# Recognition of a Helotiales enoyl-CoA hydratase by a minibinder

The starting design was a 67-residue minibinder, modelled against an enoyl-CoA hydratase from Helotiales.

Target: MNNLRQTTIGLVSGVARGAGNELLVSLDMRFATKTHTFLGQPEVGLGIIPGLGGVQYLSRLIGRGYAMEYILSGNDINANDAERIGWINKAFDTDVEMEGYVAALTGRLTLFPLDAIKAGRDAINAATRPRLEDSLADGAAFMELLRQESVQTRVKIGDRSDGDGERFLGENLPLLYAGGAA

Starting binder: MKDLPKISLIIRAEYEFSVKNGKAVLNFRLYVRISPDNVETVEITVEEDTPALALEKVFDTLEEKFR

This is the structural model for those sequences.
Amino acid sequence: MNNLRQTTIGLVSGVARGAGNELLVSLDMRFATKTHTFLGQPEVGLGIIPGLGGVQYLSRLIGRGYAMEYILSGNDINANDAERIGWINKAFDTDVEMEGYVAALTGRLTLFPLDAIKAGRDAINAATRPRLEDSLADGAAFMELLRQESVQTRVKIGDRSDGDGERFLGENLPLLYAGGAA
Amino acid sequence: MKDLPKISLIIRAEYEFSVKNGKAVLNFRLYVRISPDNVETVEITVEEDTPALALEKVFDTLEEKFR
Repeated sequence: MNNLRQTTIGLVSGVARGAGNELLVSLDMRFATKTHTFLGQPEVGLGIIPGLGGVQYLSRLIGRGYAMEYILSGNDINANDAERIGWINKAFDTDVEMEGYVAALTGRLTLFPLDAIKAGRDAINAATRPRLEDSLADGAAFMELLRQESVQTRVKIGDRSDGDGERFLGENLPLLYAGGAA
Repeated sequence: MKDLPKISLIIRAEYEFSVKNGKAVLNFRLYVRISPDNVETVEITVEEDTPALALEKVFDTLEEKFR
């Protein structure tokens, strides 16, 4: 659970899948560049589920319907669509524009009473924070599913990208989804 | 002139996931902006039987480093 005192802001200029996206959706807010950004949770296609709490956070961000679509299918989302459905706060054409926006945002926050910012953040978290037991149940399901031989076969196929796992996974998703049948 | 990382943590991240001896092994490399000109790299490795607690360890590390 994100119990940091500071406001947390994620910046994305590329691919964030699996555990990377679970970290991203656990932050207070997220911004991305449009070029080459894809977010996703591919775990169900591999025979597991997101085990780090990302199901709980992402479902709150995008609602039940979109969470069902993206988590169960493992489909990537681009930055424009991610903005439209609430996965990220805003998409930018360039890193410079994104960093400028965030610098202005954080600069504004430095002018505000810190106790009020912290109280506002705590209130938002109280209204939206996942229940710990639900995240623990997701992690337990992840570990149980991971023990299956068919799942381990699919995970090994995905991991054999020779050190370029994120690009290999994105380019080979249809093959990987079928790999457990081979 | 407030210290930026005491107010907001601006984070870019890279990660790797693997399975080792039936455990999830997660390696995070976090790039945290500490001033307009400086970014600090934080590397965190987590081996967990309880994956849902892995991100708590990441956030605990950030709290300790930037409190």

All structures here were computed, and each outcome reflects a prediction about the interface, not a measured affinity.

The binder's first strand lay alongside a target strand, with the backbones of binder I7, L9 and I11 hydrogen-bonded to target T7, I9 and L11. Further along, binder Y15 rested against target A19 and G20, and binder F17 against target F142. The binder's second helix set P51, L55 and F59 on a largely nonpolar surface that included target L23, L27, L52 and M143.

In each round, a script made one or more swaps in the incumbent, the best design so far, and the result was compared with it.

## Round 1: K6N, S8Y and E56V

The predicted effect of K6N, S8Y and E56V was neutral. Binder K6 and S8 had only grazed the target. Now N6 paired its backbone with target T7, and Y8 with target T7 and I9, while binder V56 settled against target M1. Binder I7, however, lost its bond to target T7 and its contact with T110. The strand seemed merely to have traded contacts, and the starting design stayed.

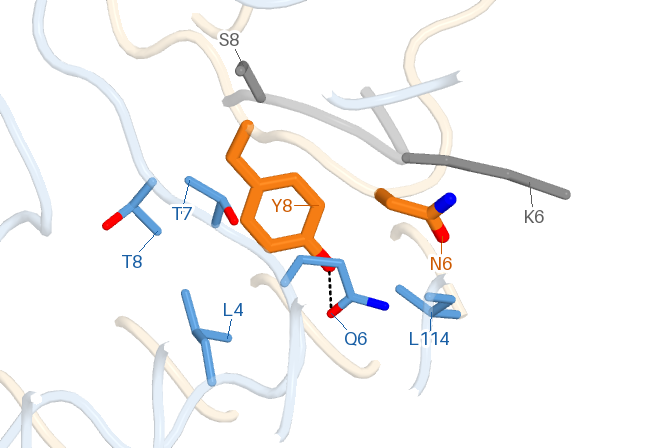
S8Y and K6N near target L4, Q6, T7, T8 and L114, with the old binder overlaid on the new pose; old side chains are gray, new ones orange and target residues blue. Throughout, dashed lines are the polar contacts of just the one model drawn; only those that persist from model to model count as bonds in the text.

## Round 2: L9E and Y15G

Combining L9E with Y15G had a strongly negative predicted effect. Binder L9 had paired with target T7 and I9, whereas the glutamate only lay against target L11. Glycine gave up the tyrosine's hydrogen bonds to target R17 and E166, and the pose shifted. A charge on a nonpolar surface and the loss of a ring were both plausible costs.

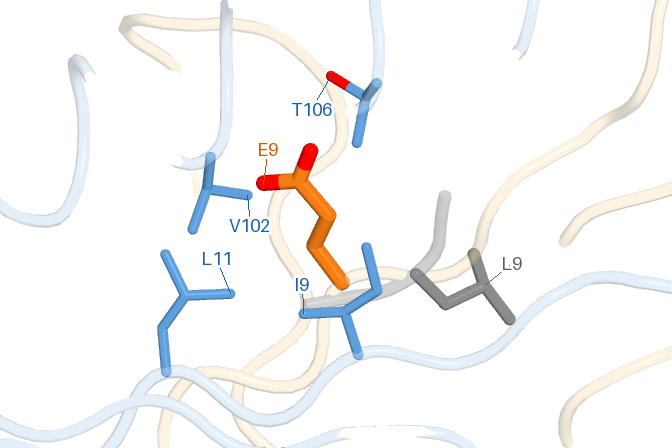
L9E beside target I9, L11, V102 and T106, with the old binder overlaid on the new pose.

## Round 3: R12K, Y15L and F59Y

With R12K, Y15L and F59Y, the predicted effect was heavily negative, and the binder could not be placed reliably. In the incumbent, R12 formed salt bridges with target D95 and E99, Y15 bonded to target R17 and E166, and F59 lay among target L4, L23 and L27. Without a trustworthy structure, no single swap could be blamed.

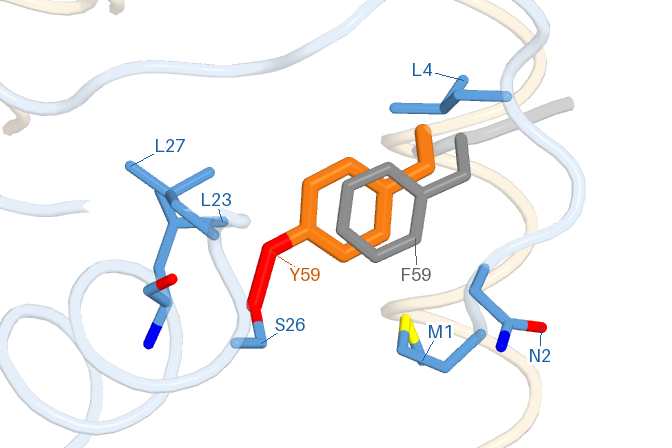
F59Y with target M1, N2, L4, L23, S26 and L27.

## Round 4: L55S

On its own, L55S had a negative predicted effect. The leucine had nestled against target E22, L23 and L52, but serine only brushed target S26 and L52, and the binder moved. A small polar side chain probably left this nonpolar patch poorly covered.

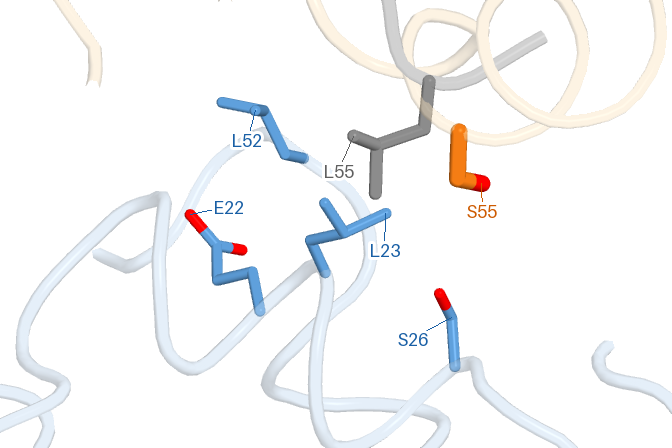
L55S among target E22, L23, S26 and L52.

## Round 5: I11V, R12K and F28E

The swaps I11V, R12K and F28E produced a large negative predicted effect, leaving no dependable binding pose. Binder I11 had paired with the target strand, R12 had reached target D95 and E99, and F28 had covered target A19 and L23. Burying a glutamate there would be expected to be costly, though R12K, shared with round 3, was also suspect.

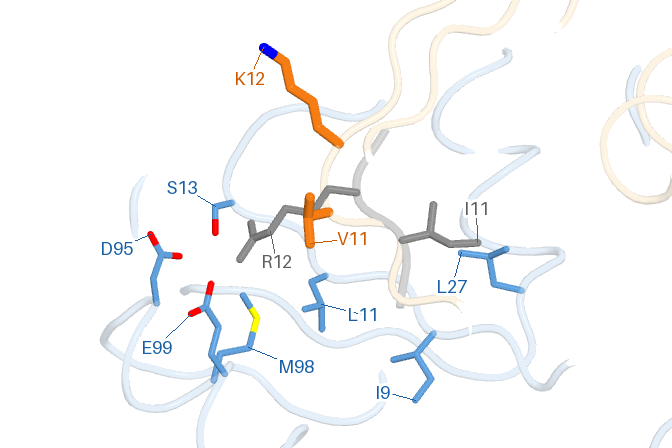
R12K and I11V with target I9, L11, S13, L27, D95, M98 and E99.

## Round 6: P5E

For P5E, the predicted effect was positive, and this design became the incumbent. Glutamate kept the backbone hydrogen bond that proline had made to target Q6. Elsewhere, binder L55 lost contact with target E22, and binder F59 with target L23. The contacts did not explain the gain, though removing proline may have let the backbone relax ahead of the strand.

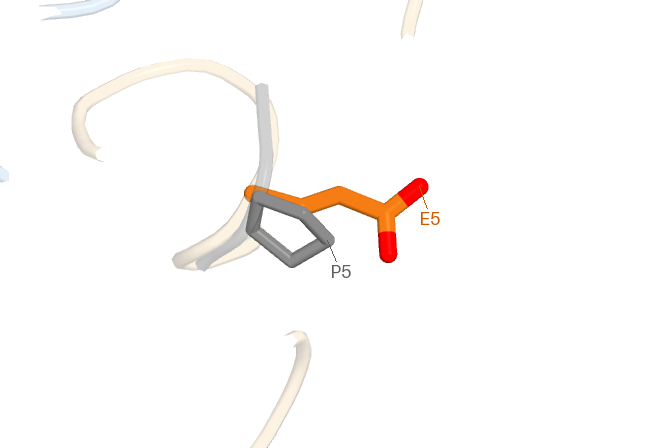
P5E, with no target residue near enough to be drawn.

## Round 7: S8I

S8I was neutral in its predicted effect. Where serine had skimmed the surface, isoleucine sat against target T7, I9, T106 and L109, and binder R33 gained a salt bridge to target E99. Binder L4 and I7 lost contact with target T106 and L109, respectively, perhaps cancelling the benefit. The swap was not kept.

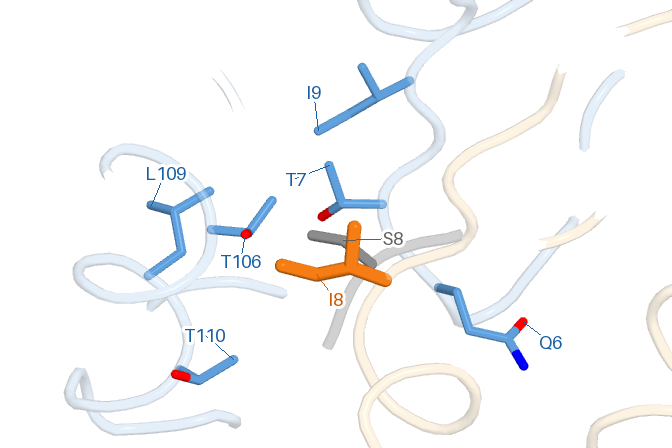
S8I beside target Q6, T7, I9, T106, L109 and T110.

## Round 8: I7V and S8I

Pairing I7V with S8I gave a positive predicted effect, and both were carried forward. The binder's strand slid by one residue, so that its K6, I8 and I10 now supplied the backbone bonds to target T7, I9 and L11. Binder V7 lay against target I9 and T106, whereas I7 had met target L109 and T110.

Since S8I alone had been neutral, the gain required I7V, by itself or in combination. Valine may have fitted the new alignment better. Sliding alone was probably not enough, as round 1 had shown similar pairing without benefit.

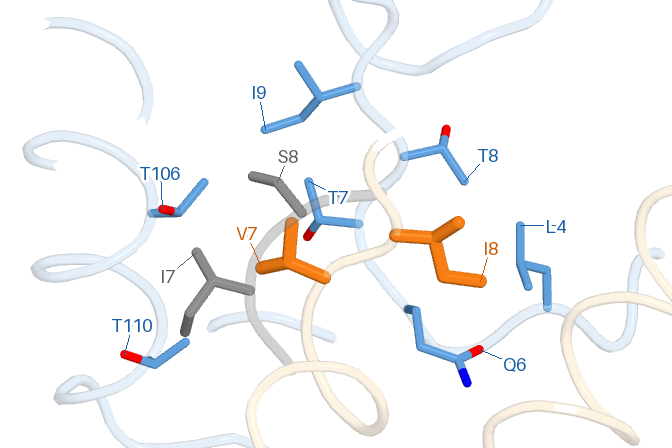
I7V and S8I near target Q6, T7, I9, T106 and T110, with the old binder overlaid on the new pose.

## Round 9: I10W, Y15E and F66N

The predicted effect of I10W, Y15E and F66N was sharply negative. Tryptophan retained the backbone bond to target L11 but not to target I9. Binder E15 made no lasting contact where tyrosine had covered target A19 and G20, and N66 lost the backbone bond to target Q6. The damage may have been spread across these sites.

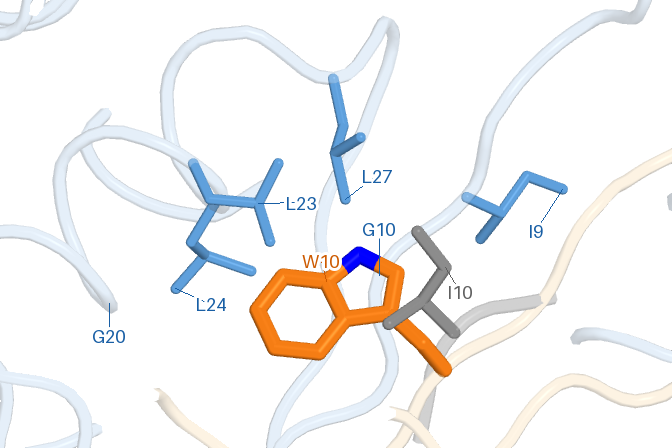
I10W with target I9, G10, G20, L23, L24 and L27.

## Round 10: F28D and R33H

Together, F28D and R33H had a strongly negative predicted effect. Binder F28 had lightly touched target A19 and L52, and R33 had formed a salt bridge with target E99. Neither replacement held a contact, and the pose shifted. Histidine, shorter and usually uncharged, was a poor substitute in a salt bridge, while aspartate may have disturbed the binder's own packing.

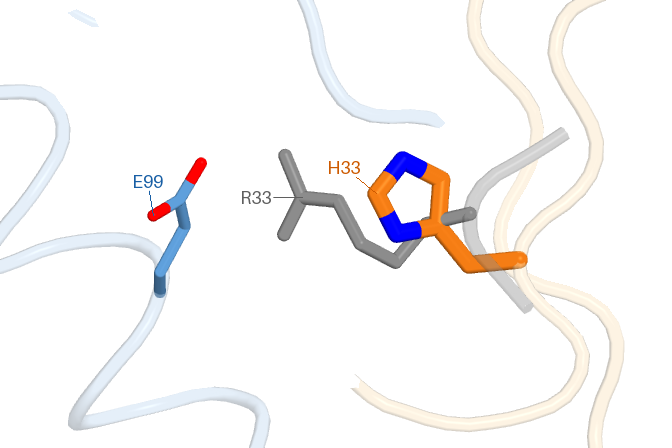
R33H and target E99.

## Round 11: V7S, Y15L and V19I

A large negative predicted effect followed V7S, Y15L and V19I. Serine gave up the valine's contacts with target I9 and T106 and took the backbone bond to target T7 from binder K6, suggesting that the strand had slipped back. Binder L15 still covered target A19 and G20 but lost the hydrogen bond to A19. Closer contact between binder I19 and target L146 did not compensate.

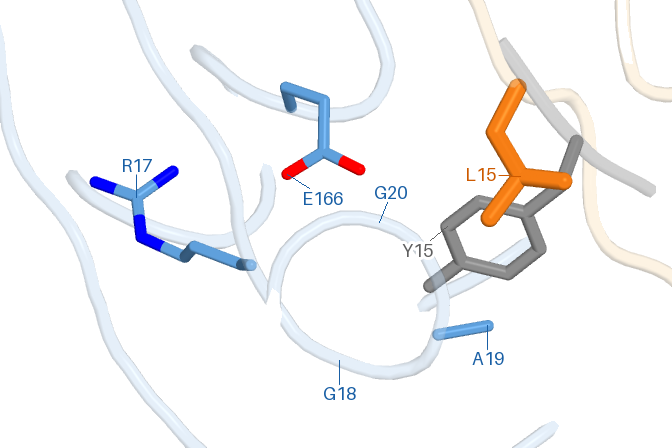
Y15L near target R17, G18, A19, G20 and E166.

## Round 12: L9I and F59L

L9I and F59L left the prediction essentially unchanged, so the incumbent stayed. The binder's side chain at position 9 moved from target I9 to target L11. Binder L59 only skirted target L23, S26 and L27, which phenylalanine had covered. Either the ring was dispensable, or new contacts, such as binder V19 with target M143, offset its loss.

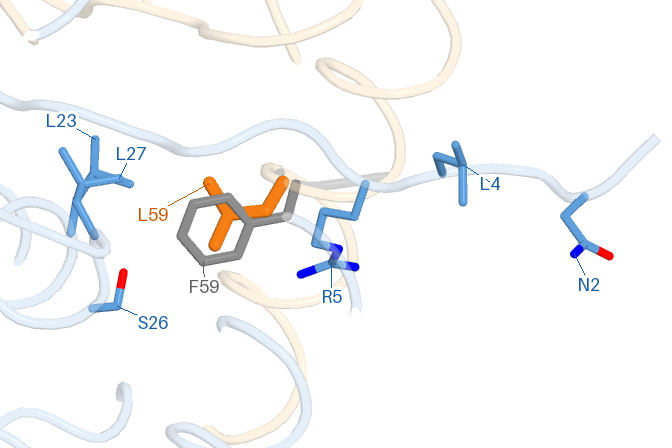
F59L among target N2, L4, R5, L23, S26 and L27.

## Round 13: F17L

The single swap F17L had a negative predicted effect. Phenylalanine had rested on target F142 and L146, but leucine kept no stable contact. The pose shifted too, and binder V7 replaced K6 in pairing with target T7. The larger ring apparently anchored this end of the strand.

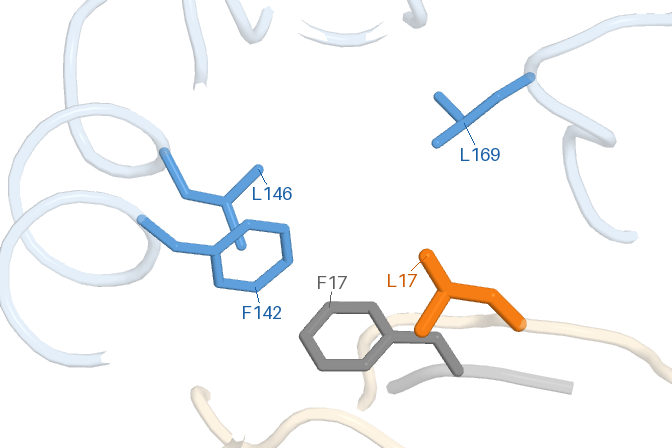
F17L with target F142, L146 and L169.

## Round 14: A52L and L55Q

For A52L with L55Q, the predicted effect was strongly negative. Binder L52 added contact with target S135 but lost the alanine's backbone bond to target G51. Binder Q55 hydrogen-bonded to the backbone of target L52 while giving up target L23. Crowding at the first site and polarity at the second could each have contributed.

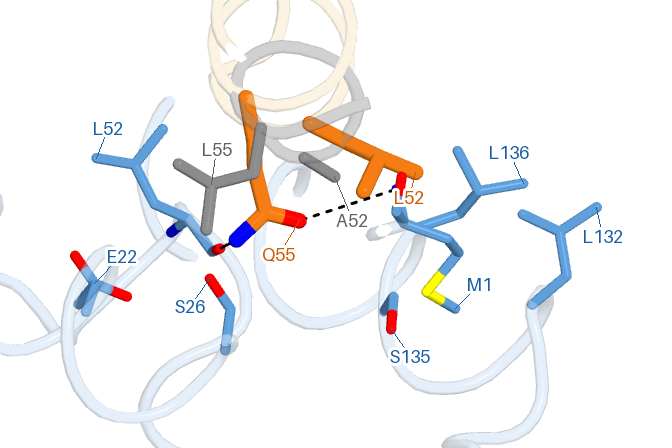
A52L and L55Q near target E22, S26, L52, S135 and L136.

## Round 15: L55W

L55W was negative in its predicted effect. Tryptophan kept the leucine's contacts with target L23 and L52, added target E22 and S26, and hydrogen-bonded to the backbone of target L52. These gains did not explain the result. Binder A54 lost contact with target L52, hinting that the bulky ring unsettled the helix.

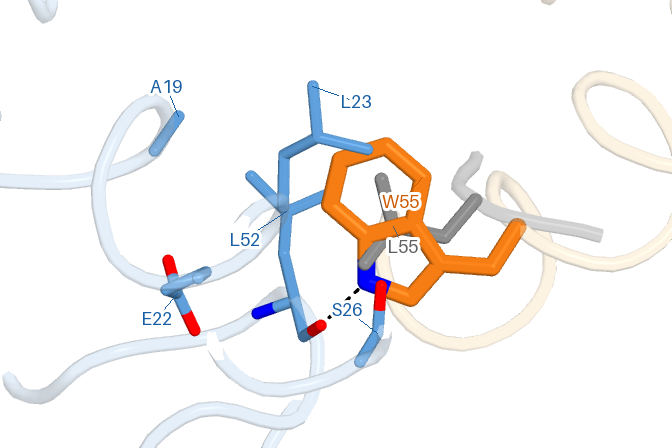
L55W among target A19, E22, L23, S26 and L52.

## Round 16: L9I, I11V and A13N

The predicted effect of L9I, I11V and A13N was positive, making this design the incumbent. Binder I9 moved onto target L11, which V11 touched more lightly than I11 had. Where alanine had grazed target L23, binder N13 lay against target G20 and hydrogen-bonded to its backbone. Binder F28 also settled onto target A19 and L23. Glycine leaves its backbone accessible to an amide, so the new bond was a plausible contributor, but no variant isolated it.

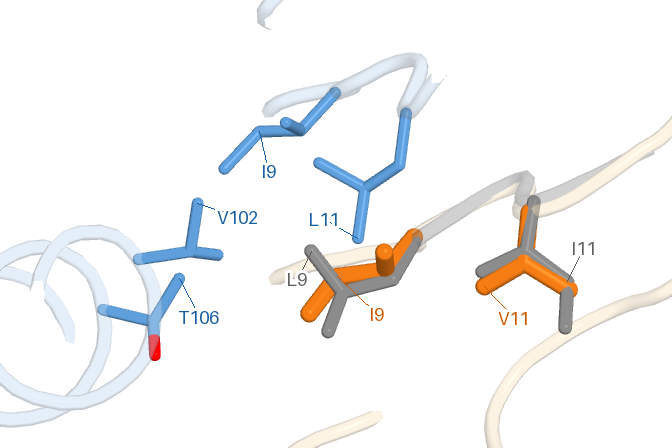
L9I and I11V beside target I9, L11, V102 and T106.

## Round 17: K23E and L55H

Introducing K23E and L55H had a negative predicted effect. Binder position 23 stayed marginal to target M143. Histidine left target E22 and L23 for S26 and Y57 and bonded to the backbone of target L52, while binder N13 lost its bond to target G20. Given the other swaps at position 55, histidine was the likelier cause.

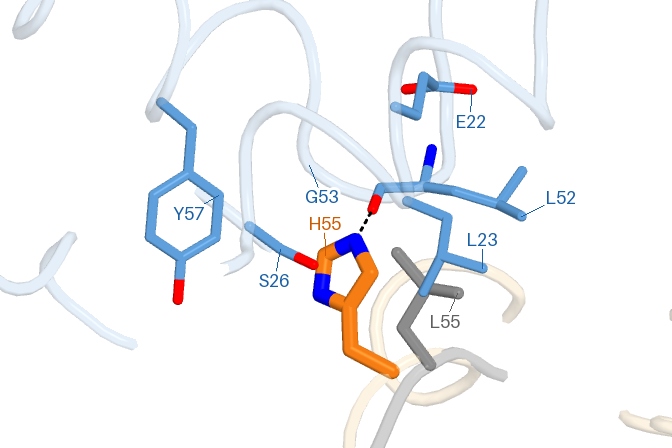
L55H with target E22, L23, S26, L52, G53 and Y57.

## The final design

The best design came from round 16 and carried P5E, I7V, S8I, L9I, I11V and A13N. Their combined predicted effect relative to the start was strongly positive, and the interface was modelled with confidence.

Final binder: MKDLEKVIIIVRNEYEFSVKNGKAVLNFRLYVRISPDNVETVEITVEEDTPALALEKVFDTLEEKFR

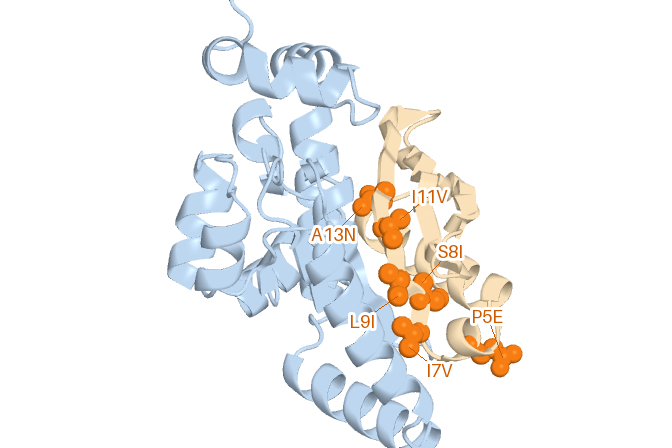
The final complex, with the target pale blue, the binder pale orange and side chains that differ from the start as orange spheres.

## What the target asked of a binder

The predictions favored a strand pairing through binder positions 6, 8 and 10 with target T7, I9 and L11. Compact, branched nonpolar residues suited positions 7 to 10, and glutamate was preferred to proline at 5. Binder N13 against target G20 and R33 opposite target E99 supplied polar contacts, although neither was tested alone.

The clearest side-chain preferences were phenylalanine at binder position 17, against target F142 and L146, and leucine at 55, against target L23 and L52. Smaller, more polar and bulkier replacements at 55 all came with negative predictions, even when they added a hydrogen bond. Binder P51 and A52 seated the helix by target G51, and position 59 appeared to tolerate leucine as well as phenylalanine.

The predictions also argued against replacing binder Y15, putting an acid at 9 or 28, or adding bulk at 10 or 52, with the caution that each was tried only alongside other swaps.